Interviewer: What surface does this nanobody cover on its target, a DUF4926 domain-containing protein from Cyanophyceae?

The target sequence is MNETIKLLDVVALTEDLPEVNLYRGQVGTIVEILAGGKAFEVEFCDPSGRTYESLGLQPEQFIVLYFAPVSRAYSSFQVNEPR

The starting nanobody is QVQLVETGGGLVQPGGSLRLSCTASGFTLGDYYNTWYRQAPGKQRELVAVIGAKYGRTNYTDSVRGRFTISRDNTKNMVYLQMNSLKPEDTAVYYCNVGNSESWGQGTQVTVSS

Predicted structure:
Amino acid sequence: MNETIKLLDVVALTEDLPEVNLYRGQVGTIVEILAGGKAFEVEFCDPSGRTYESLGLQPEQFIVLYFAPVSRAYSSFQVNEPR
Amino acid sequence: QVQLVETGGGLVQPGGSLRLSCTASGFTLGDYYNTWYRQAPGKQRELVAVIGAKYGRTNYTDSVRGRFTISRDNTKNMVYLQMNSLKPEDTAVYYCNVGNSESWGQGTQVTVSS
């Protein structure tokens, strides 16, 4: 999982961080890779896109989210449609 | 409405430099993380650089690291991309963006011709 974490990945917290008023499920974006890939700067944005918090997180504190449909080799195998 | 305008593109020889500018109207760029993307003909738009909103931290895609510098001037509400040591593979239309907005400007063409 760490080798797949990259700039601008969208992530969600998997734990509460009440000292900075962040809670499990809040969504952020990776804007920096720190400590040789062992930590990541995450910016949390409101619905208008404004950043309301930014902090360094370890991979265990978030999960990478995938919004777009996944393009797979299986999908390629299923595309045998006549034209 | 978000309005972004990219300027500063042009034709340049390999090894040359250009400075791109991104201006915004109707909002404050410093409230958002800002990005530069580029798109070469027949290719997908790719990330080039990012600058964070709160701490101004910067990062770059590997192909431009050490050659390009993203910066922001909050007093002018502008974001820049200084491009040094340009290579033919840097030829593309360059776009700025804010917070993964779906609103894109016209972009500015950069052509590095050997």
């Amino acid at each position: 999982m760490n080798e797949t974490i990259k700039l601008l990945d969208v992530v969600a917290l998997t734990e509460d961080l009440p000292e900075v008023n962040l809670y499990r499920g809040q969504v952020g974006t990776i804007v920096e890779i720190l400590a040789g890939g062992k930590a990541f700067e995450v910016e949390f944005c409101d619905p208008s896109g404004r950043t309301y918090e930014s902090l360094g997180l370890q991979p265990e504190q978030f999960i990478v989210l995938y919004f777009a449909p996944v393009s797979r080799a299986y999908s390629s195998f299923q595309v045998n449609e006549p034209r | 409405q978000v309005q972004l305008v990219e300027t500063g593109g042009g034709l340049v020889q390999p090894g040359g430099s250009l400075r791109l500018s991104c201006t915004a109207s109707g909002f404050t760029l410093g409230d958002y993380y800002n990005t530069w993307y580029r798109q070469a003909p027949g290719k997908q738009r790719e990330l080039v650089a990012v600058i964070g909103a709160k701490y101004g931290r910067t990062n770059y895609t590997d192909s431009v690291r050490g050659r390009f510098t993203i910066s922001r001037d909050n007093t002018k509400n502008m974001v820049y991309l200084q491009m040094n040591s340009l290579k033919p593979e840097d030829t593309a239309v360059y776009y700025c963006n804010v917070g993964n907005s779906e609103s894109w400007g016209q972009g500015t063409q950069v052509t590095v011709s050997s």

Designer: It covers a hydrophobic patch made of L7, L8, V31 and C45, an acidic stretch with E32, E41 and E43, and a loop carrying G49, R50 and T51. The binder reaches these through CDR1, CDR2 and framework L47. Numbering runs sequentially along each chain, not by an antibody scheme. Every structure and outcome here is a computed prediction, not an experimental measurement.

Interviewer: The first candidate has Y33->L in the binder's CDR1, with A53->G, K54->V and Y55->F in CDR2. What happens?

Designer: The set is predicted to impair binding, and no reliable pose emerges. In the starting design, Y33 lies against target L8, T29, V31 and C45, while K54 forms a salt bridge with target E53. Losing both ring and charge may be costly.

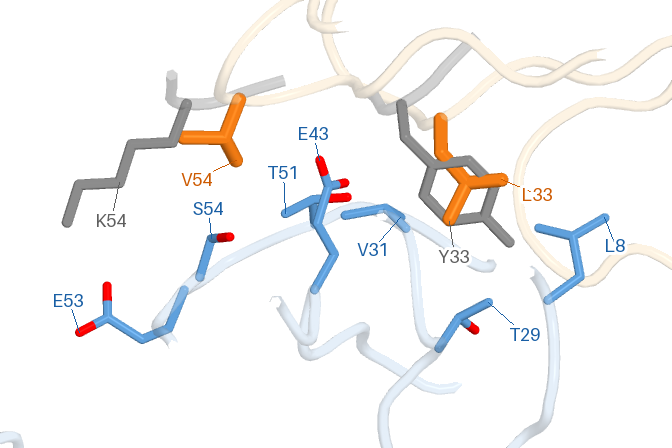
Y33->L and K54->V near target L8, V31 and E53, with old side chains gray, new ones orange and target residues blue. In every panel, a dashed line is a polar contact in that particular model; the text counts only contacts that most of the models share.

Interviewer: What about V50->L, G52->K, A53->I and K54->R, all in CDR2?

Designer: These too are predicted to impair binding, leaving the placement uncertain. Binder V50 rests on target L7 and V31, and the backbone of A53 hydrogen-bonds to target E43. Four larger side chains might crowd this close approach.

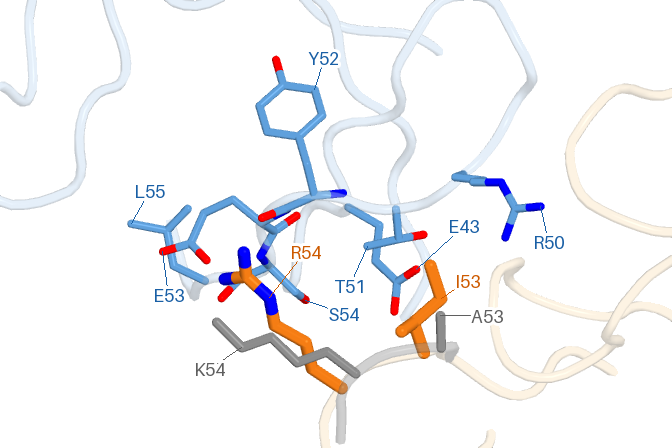
K54->R and A53->I, overlaid on the earlier pose, near target E43, T51 and E53.

Interviewer: And Y33->M, T35->V, A53->Y and N59->V?

Designer: Together they are predicted to impair binding, with no dependable pose. The binder gives up its ring at 33 and the hydrogen bond from N59 to target E32, and adds bulk beside target T51. Any of these could contribute.

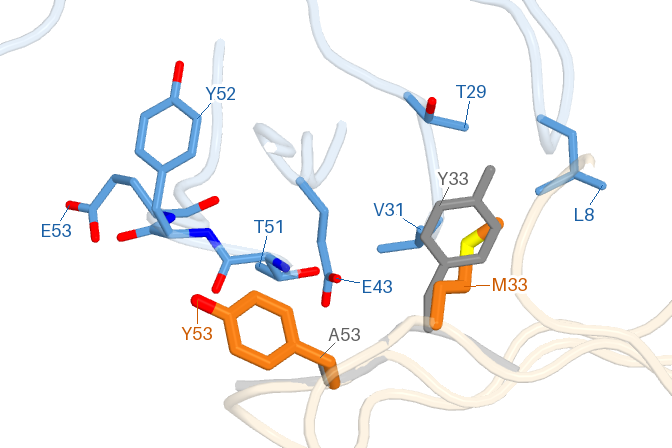
Y33->M and A53->Y, overlaid on the earlier pose, near target L8, V31 and T51.

Interviewer: Suppose the mutations are Y33->R, G52->S, A53->P and Y55->I?

Designer: That combination is predicted to impair binding, and the complex is again unresolved. Arginine brings charge to a largely nonpolar patch. Proline has no backbone NH, so it could disrupt the hydrogen bond between binder position 53 and target E43.

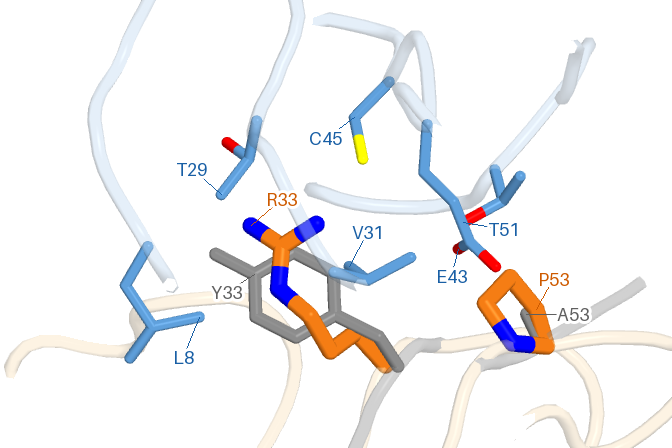
Y33->R and A53->P, overlaid on the earlier pose, near target V31, E43 and T51.

Interviewer: How about T58->S in CDR2 with N100->R in CDR3?

Designer: The pair is predicted to improve binding and becomes the working design. Binder N100 has no steady contact, whereas arginine reaches far enough to brush target V10, T29 and F67. Position 58 loses a faint touch on target E32, and binder R57 stops packing against E41. The longer reach may help, but such light contacts don't fully explain the gain.

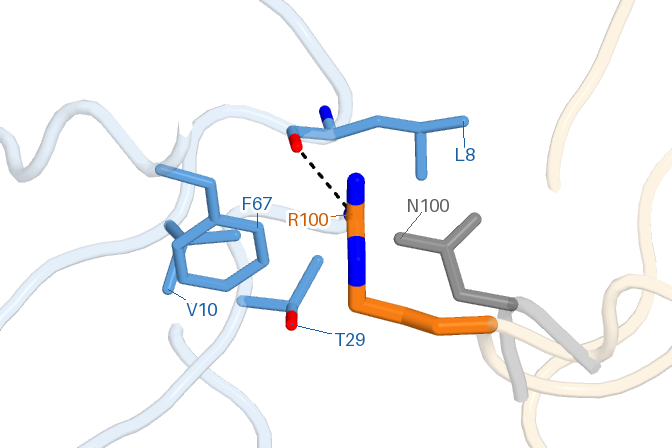
N100->R near target V10, T29 and F67.

Interviewer: On that design, what do D31->Y and Y33->W do in CDR1?

Designer: They are predicted to impair binding. Tyrosine at 31 keeps the backbone hydrogen bond to target T51 but cannot form aspartate's salt bridge with R50. Tryptophan covers much of the same patch as Y33 yet misses target C45. Binder Y37 also leaves target L8 and R57 loses its salt bridge with E32, suggesting a shifted fit.

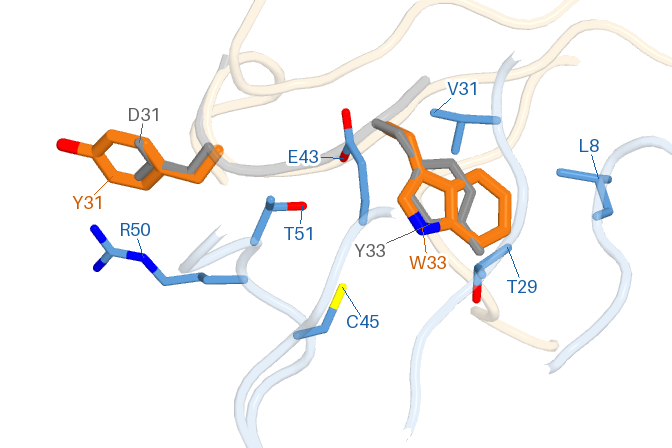
Y33->W and D31->Y near target V31, C45 and R50.

Interviewer: What follows from Y33->R with R57->S?

Designer: This is predicted to impair binding severely, and no credible pose remains. In the working design, binder R57 forms salt bridges with target E32 and E41. Serine is too short and uncharged to replace them, and the ring at 33 goes as well.

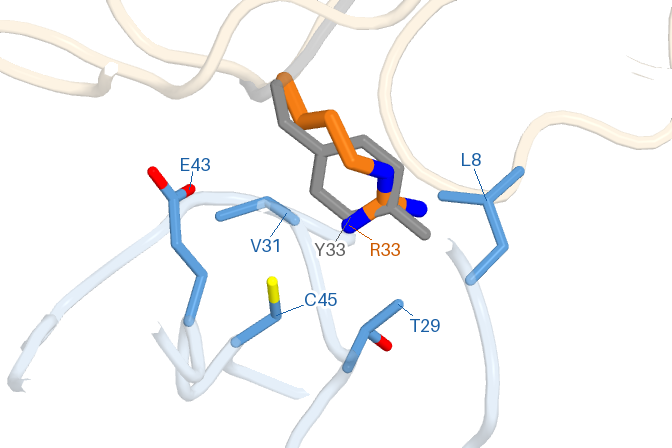
Y33->R, overlaid on the earlier pose, near target L8, V31 and C45.

Interviewer: And D31->S, Y33->L, V50->I and G52->F?

Designer: They are predicted to impair binding greatly, with the binder's position undetermined. Serine removes the charge facing target R50, leucine offers less flat surface than tyrosine, and phenylalanine adds bulk where glycine just grazes target E43. Their effects can't be separated.

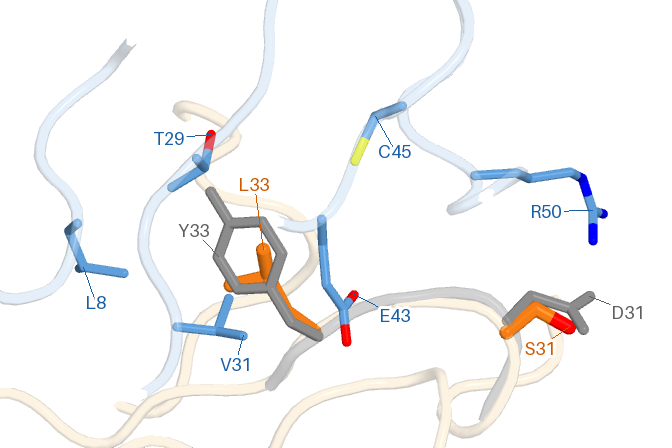
Y33->L and D31->S, overlaid on the earlier pose, near target V31, C45 and R50.

Interviewer: What if Y33->R comes with Y55->A?

Designer: That is also predicted to impair binding sharply, without a trustworthy pose. Binder Y55 now leans on target E41, which alanine would struggle to reach. All the candidates with arginine at 33 lose their pose, suggesting a poor match there, although each has other mutations.

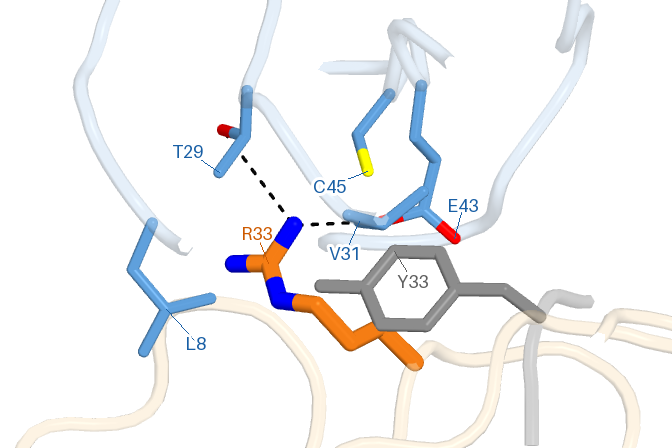
Y33->R near target L8, T29 and V31.

Interviewer: How do Y55->Q and N59->I fare in CDR2?

Designer: They are predicted to impair binding. Glutamine only skims target E41 and S54, while isoleucine keeps asparagine's contact with L7 and adds E32. Binder K54 gains packing on target T51 but loses its salt bridge with E53, and Y33 slips off C45. The losses apparently outweigh the gains.

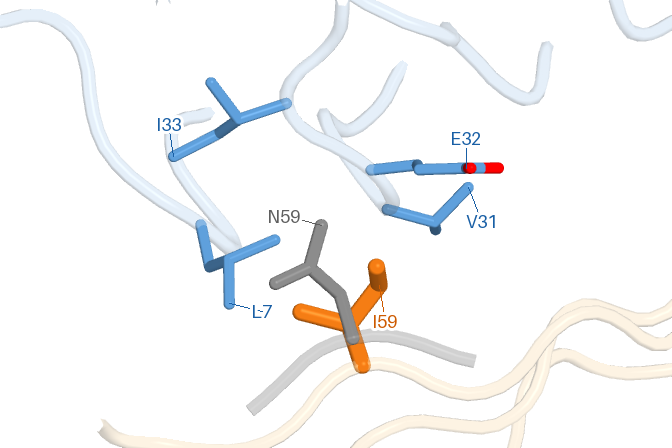
N59->I near target L7, V31 and E32.

Interviewer: What about D31->N, Y32->F, Y33->F and G52->S?

Designer: These are predicted to leave binding about the same, so the working design stays. Binder F32 still sits on target G49 and R50, and F33 keeps the hydrophobic patch, though not E43, so neither hydroxyl looks essential. The salt bridges from binder 31 to R50 and from R57 to E41 disappear. In possible compensation, S52 meets target V31 and the backbone of K54 bonds to E43.

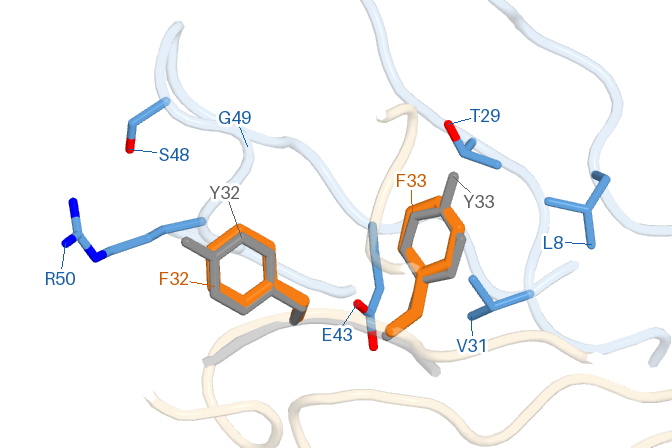
Y33->F and Y32->F near target V31, G49 and R50.

Interviewer: And Y33->F, T35->V, A53->T and Y55->K?

Designer: This candidate is predicted to improve binding, and all four mutations carry forward. Binder F33 retains all of tyrosine's contacts, and V35 offers target L8 a fully nonpolar partner. T53 adds hydrogen bonds to target E43 and T51, while K55 replaces packing on E41 with a salt bridge. Binder K54 trades its bridge to E53 for packing on T51. The chemistry looks better matched, but no single mutation can take the credit.

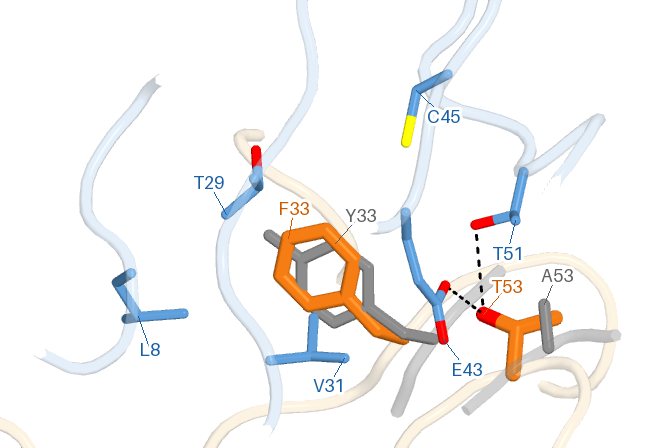
Y33->F and A53->T near target V31, E43 and T51.

Interviewer: From there, what do F33->Y and K54->H give?

Designer: They are predicted to impair binding substantially. The restored hydroxyl bonds to target T29, but the ring leaves L8. Histidine hardly reaches target T51 and S54, where lysine packs, and binder K55 loses its salt bridge with E41. Earlier working designs accommodate Y33, so I suspect the shorter, mostly neutral histidine, without being able to isolate it.

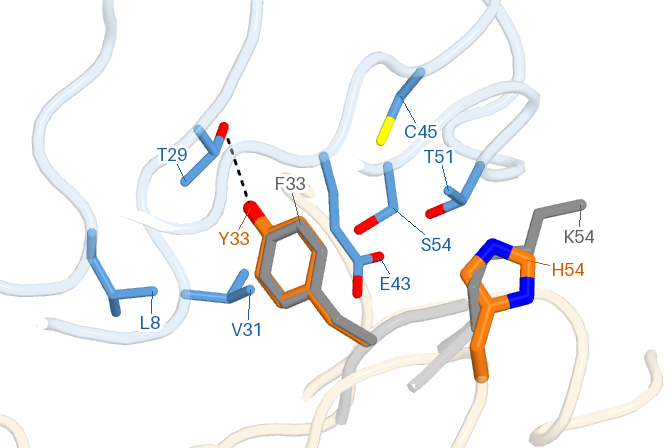
F33->Y and K54->H near target T29, T51 and S54.

Interviewer: What happens with G52->Q and T53->A in CDR2?

Designer: The two are predicted to improve binding and enter the working design. Where glycine only grazes target E43, glutamine lies on V31 and hydrogen-bonds to E32, suiting a spot where nonpolar and acidic surfaces meet. Alanine gives up threonine's extra hydrogen bonds but keeps the backbone bond to E43, so those extras seem dispensable here. Binder K54 adds its own backbone bond to E43 and K55 packs against E41, while V50 eases away from L8 and V31.

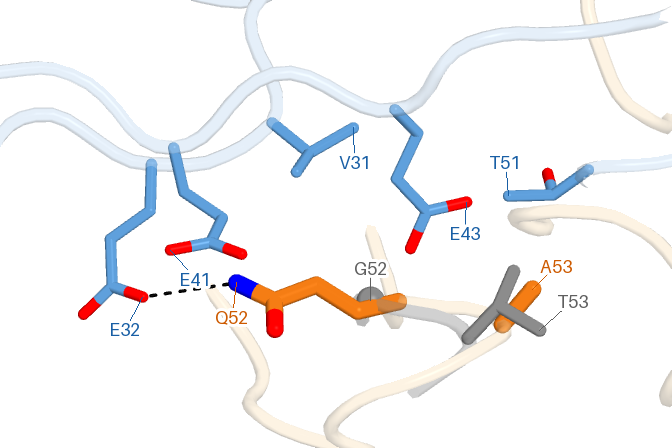
T53->A and G52->Q near target V31, E32 and E43.

Interviewer: How about Y32->M and F33->G in CDR1?

Designer: That pair is predicted to impair binding drastically, and no convincing pose survives. Both rings go, one from target G49 and R50, the other from T29, V31, E43 and C45. Glycine has no side chain to fill that space and may loosen the loop.

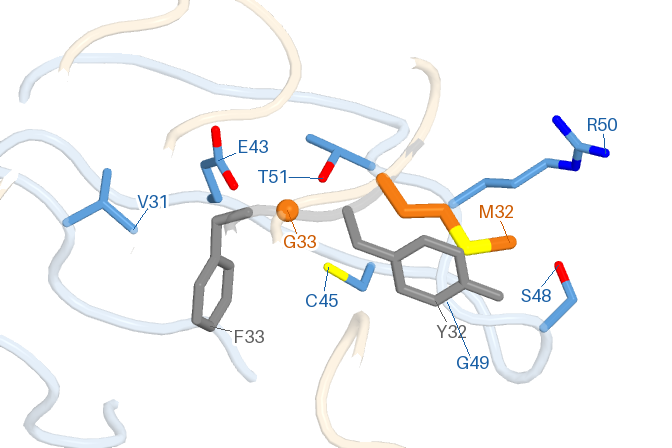
F33->G and Y32->M near target V31, C45 and R50.

Interviewer: And K54->Y, K55->H, R57->Y and R100->I?

Designer: The group is predicted to impair binding heavily, leaving no reliable placement. Four positive side chains are replaced. Binder K55 and R57 supply the salt bridges to target E41 and E32, K54 lies along T51, Y52 and S54, and R100 rests on V10. Lost charge pairing is a plausible cause.

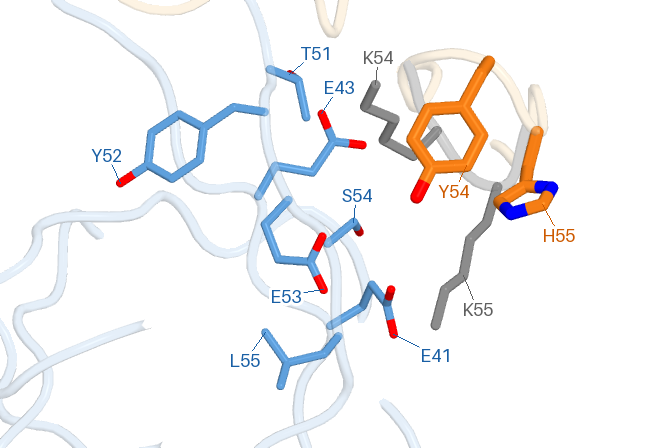
K54->Y and K55->H near target E41, T51 and S54.

Interviewer: What about just K54->G and R57->Y?

Designer: Those are predicted to impair binding severely as well, with no clear pose. Glycine removes lysine's packing and its hydrogen bond to the backbone of target T51, and tyrosine cannot form salt bridges with E32 and E41. Keeping binder K55 and R100 is apparently not enough.

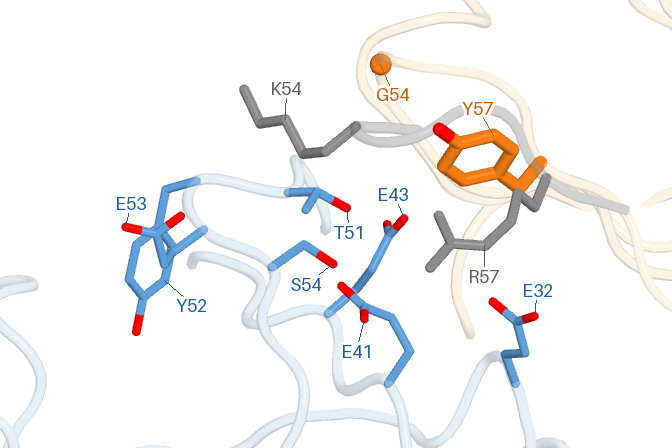
K54->G and R57->Y, overlaid on the earlier pose, near target E32, E41 and T51.

Interviewer: Suppose we take V35->I, Q52->L, K54->R and R100->L?

Designer: They are predicted to impair binding by a wide margin. Leucine at 52 packs on target V31 and E32 but cannot make glutamine's hydrogen bond. Binder position 100 moves from target V10 to L8, and N59 leaves L7. Yet I35 still meets L8, and R54 keeps lysine's contacts and adds a bond to the backbone of target Y52. The contacts don't account for so large a drop.

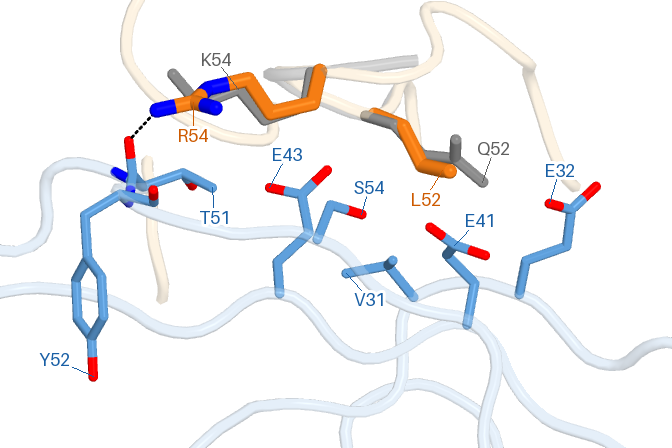
K54->R and Q52->L near target V31, E32 and T51.

Interviewer: And Y32->L with V50->I?

Designer: This candidate is predicted to impair binding. Leucine keeps target G49 but loses R50, perhaps because a flat ring suits arginine better. Isoleucine packs on target V31, which valine only brushes, but binder F33 loses C45 and V35 loses L8. The added bulk may displace its neighbors.

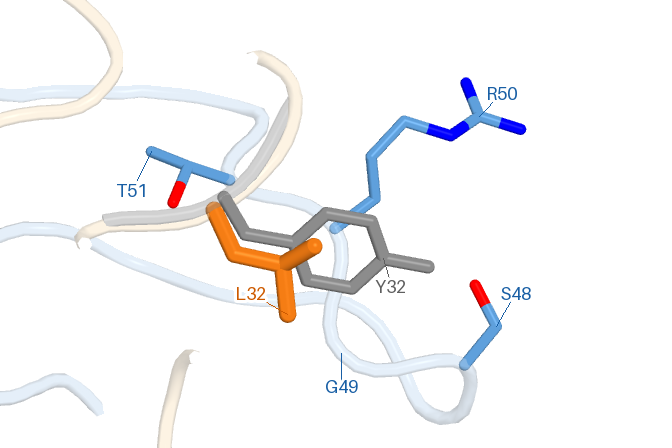
Y32->L near target G49 and R50.

Interviewer: Which design comes out best overall?

Designer: The one carrying Y33->F, T35->V, G52->Q, Y55->K, T58->S and N100->R, with position 53 back at alanine. It is predicted to bind far better than the start, and its modelled interface is confident.

Its sequence is QVQLVETGGGLVQPGGSLRLSCTASGFTLGDYFNVWYRQAPGKQRELVAVIQAKKGRSNYTDSVRGRFTISRDNTKNMVYLQMNSLKPEDTAVYYCNVGRSESWGQGTQVTVSS

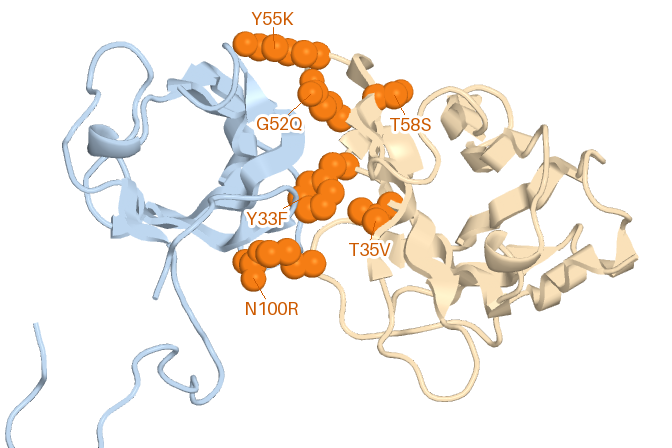
The final complex, with the target pale blue, the binder pale orange and side chains that differ from the start as orange spheres.

Interviewer: So what does this target want from a binder?

Designer: The predictions favor an aromatic ring at binder position 33, phenylalanine in the best design, over target T29, V31 and C45. V35, Y37 and L47 cover target L8, with L47 and N59 on L7 and R100 on V10. At the target's loop, they favor a ring at binder 32 and D31 paired with R50, though one candidate loses that salt bridge at no net cost.

Along the acidic stretch, they favor positive charges at binder 55 and 57 for E41 and E32, and glutamine at 52 spanning V31 and E32. A small residue at 53 and lysine at 54 put the binder's backbone against E43 and their side chains against T51.

Most mutations come in groups, so the cautions are inferences. The predictions argue against nonaromatic residues at 32 or 33, bulk at 50 or 53, replacing K54, and removing the charge of R57.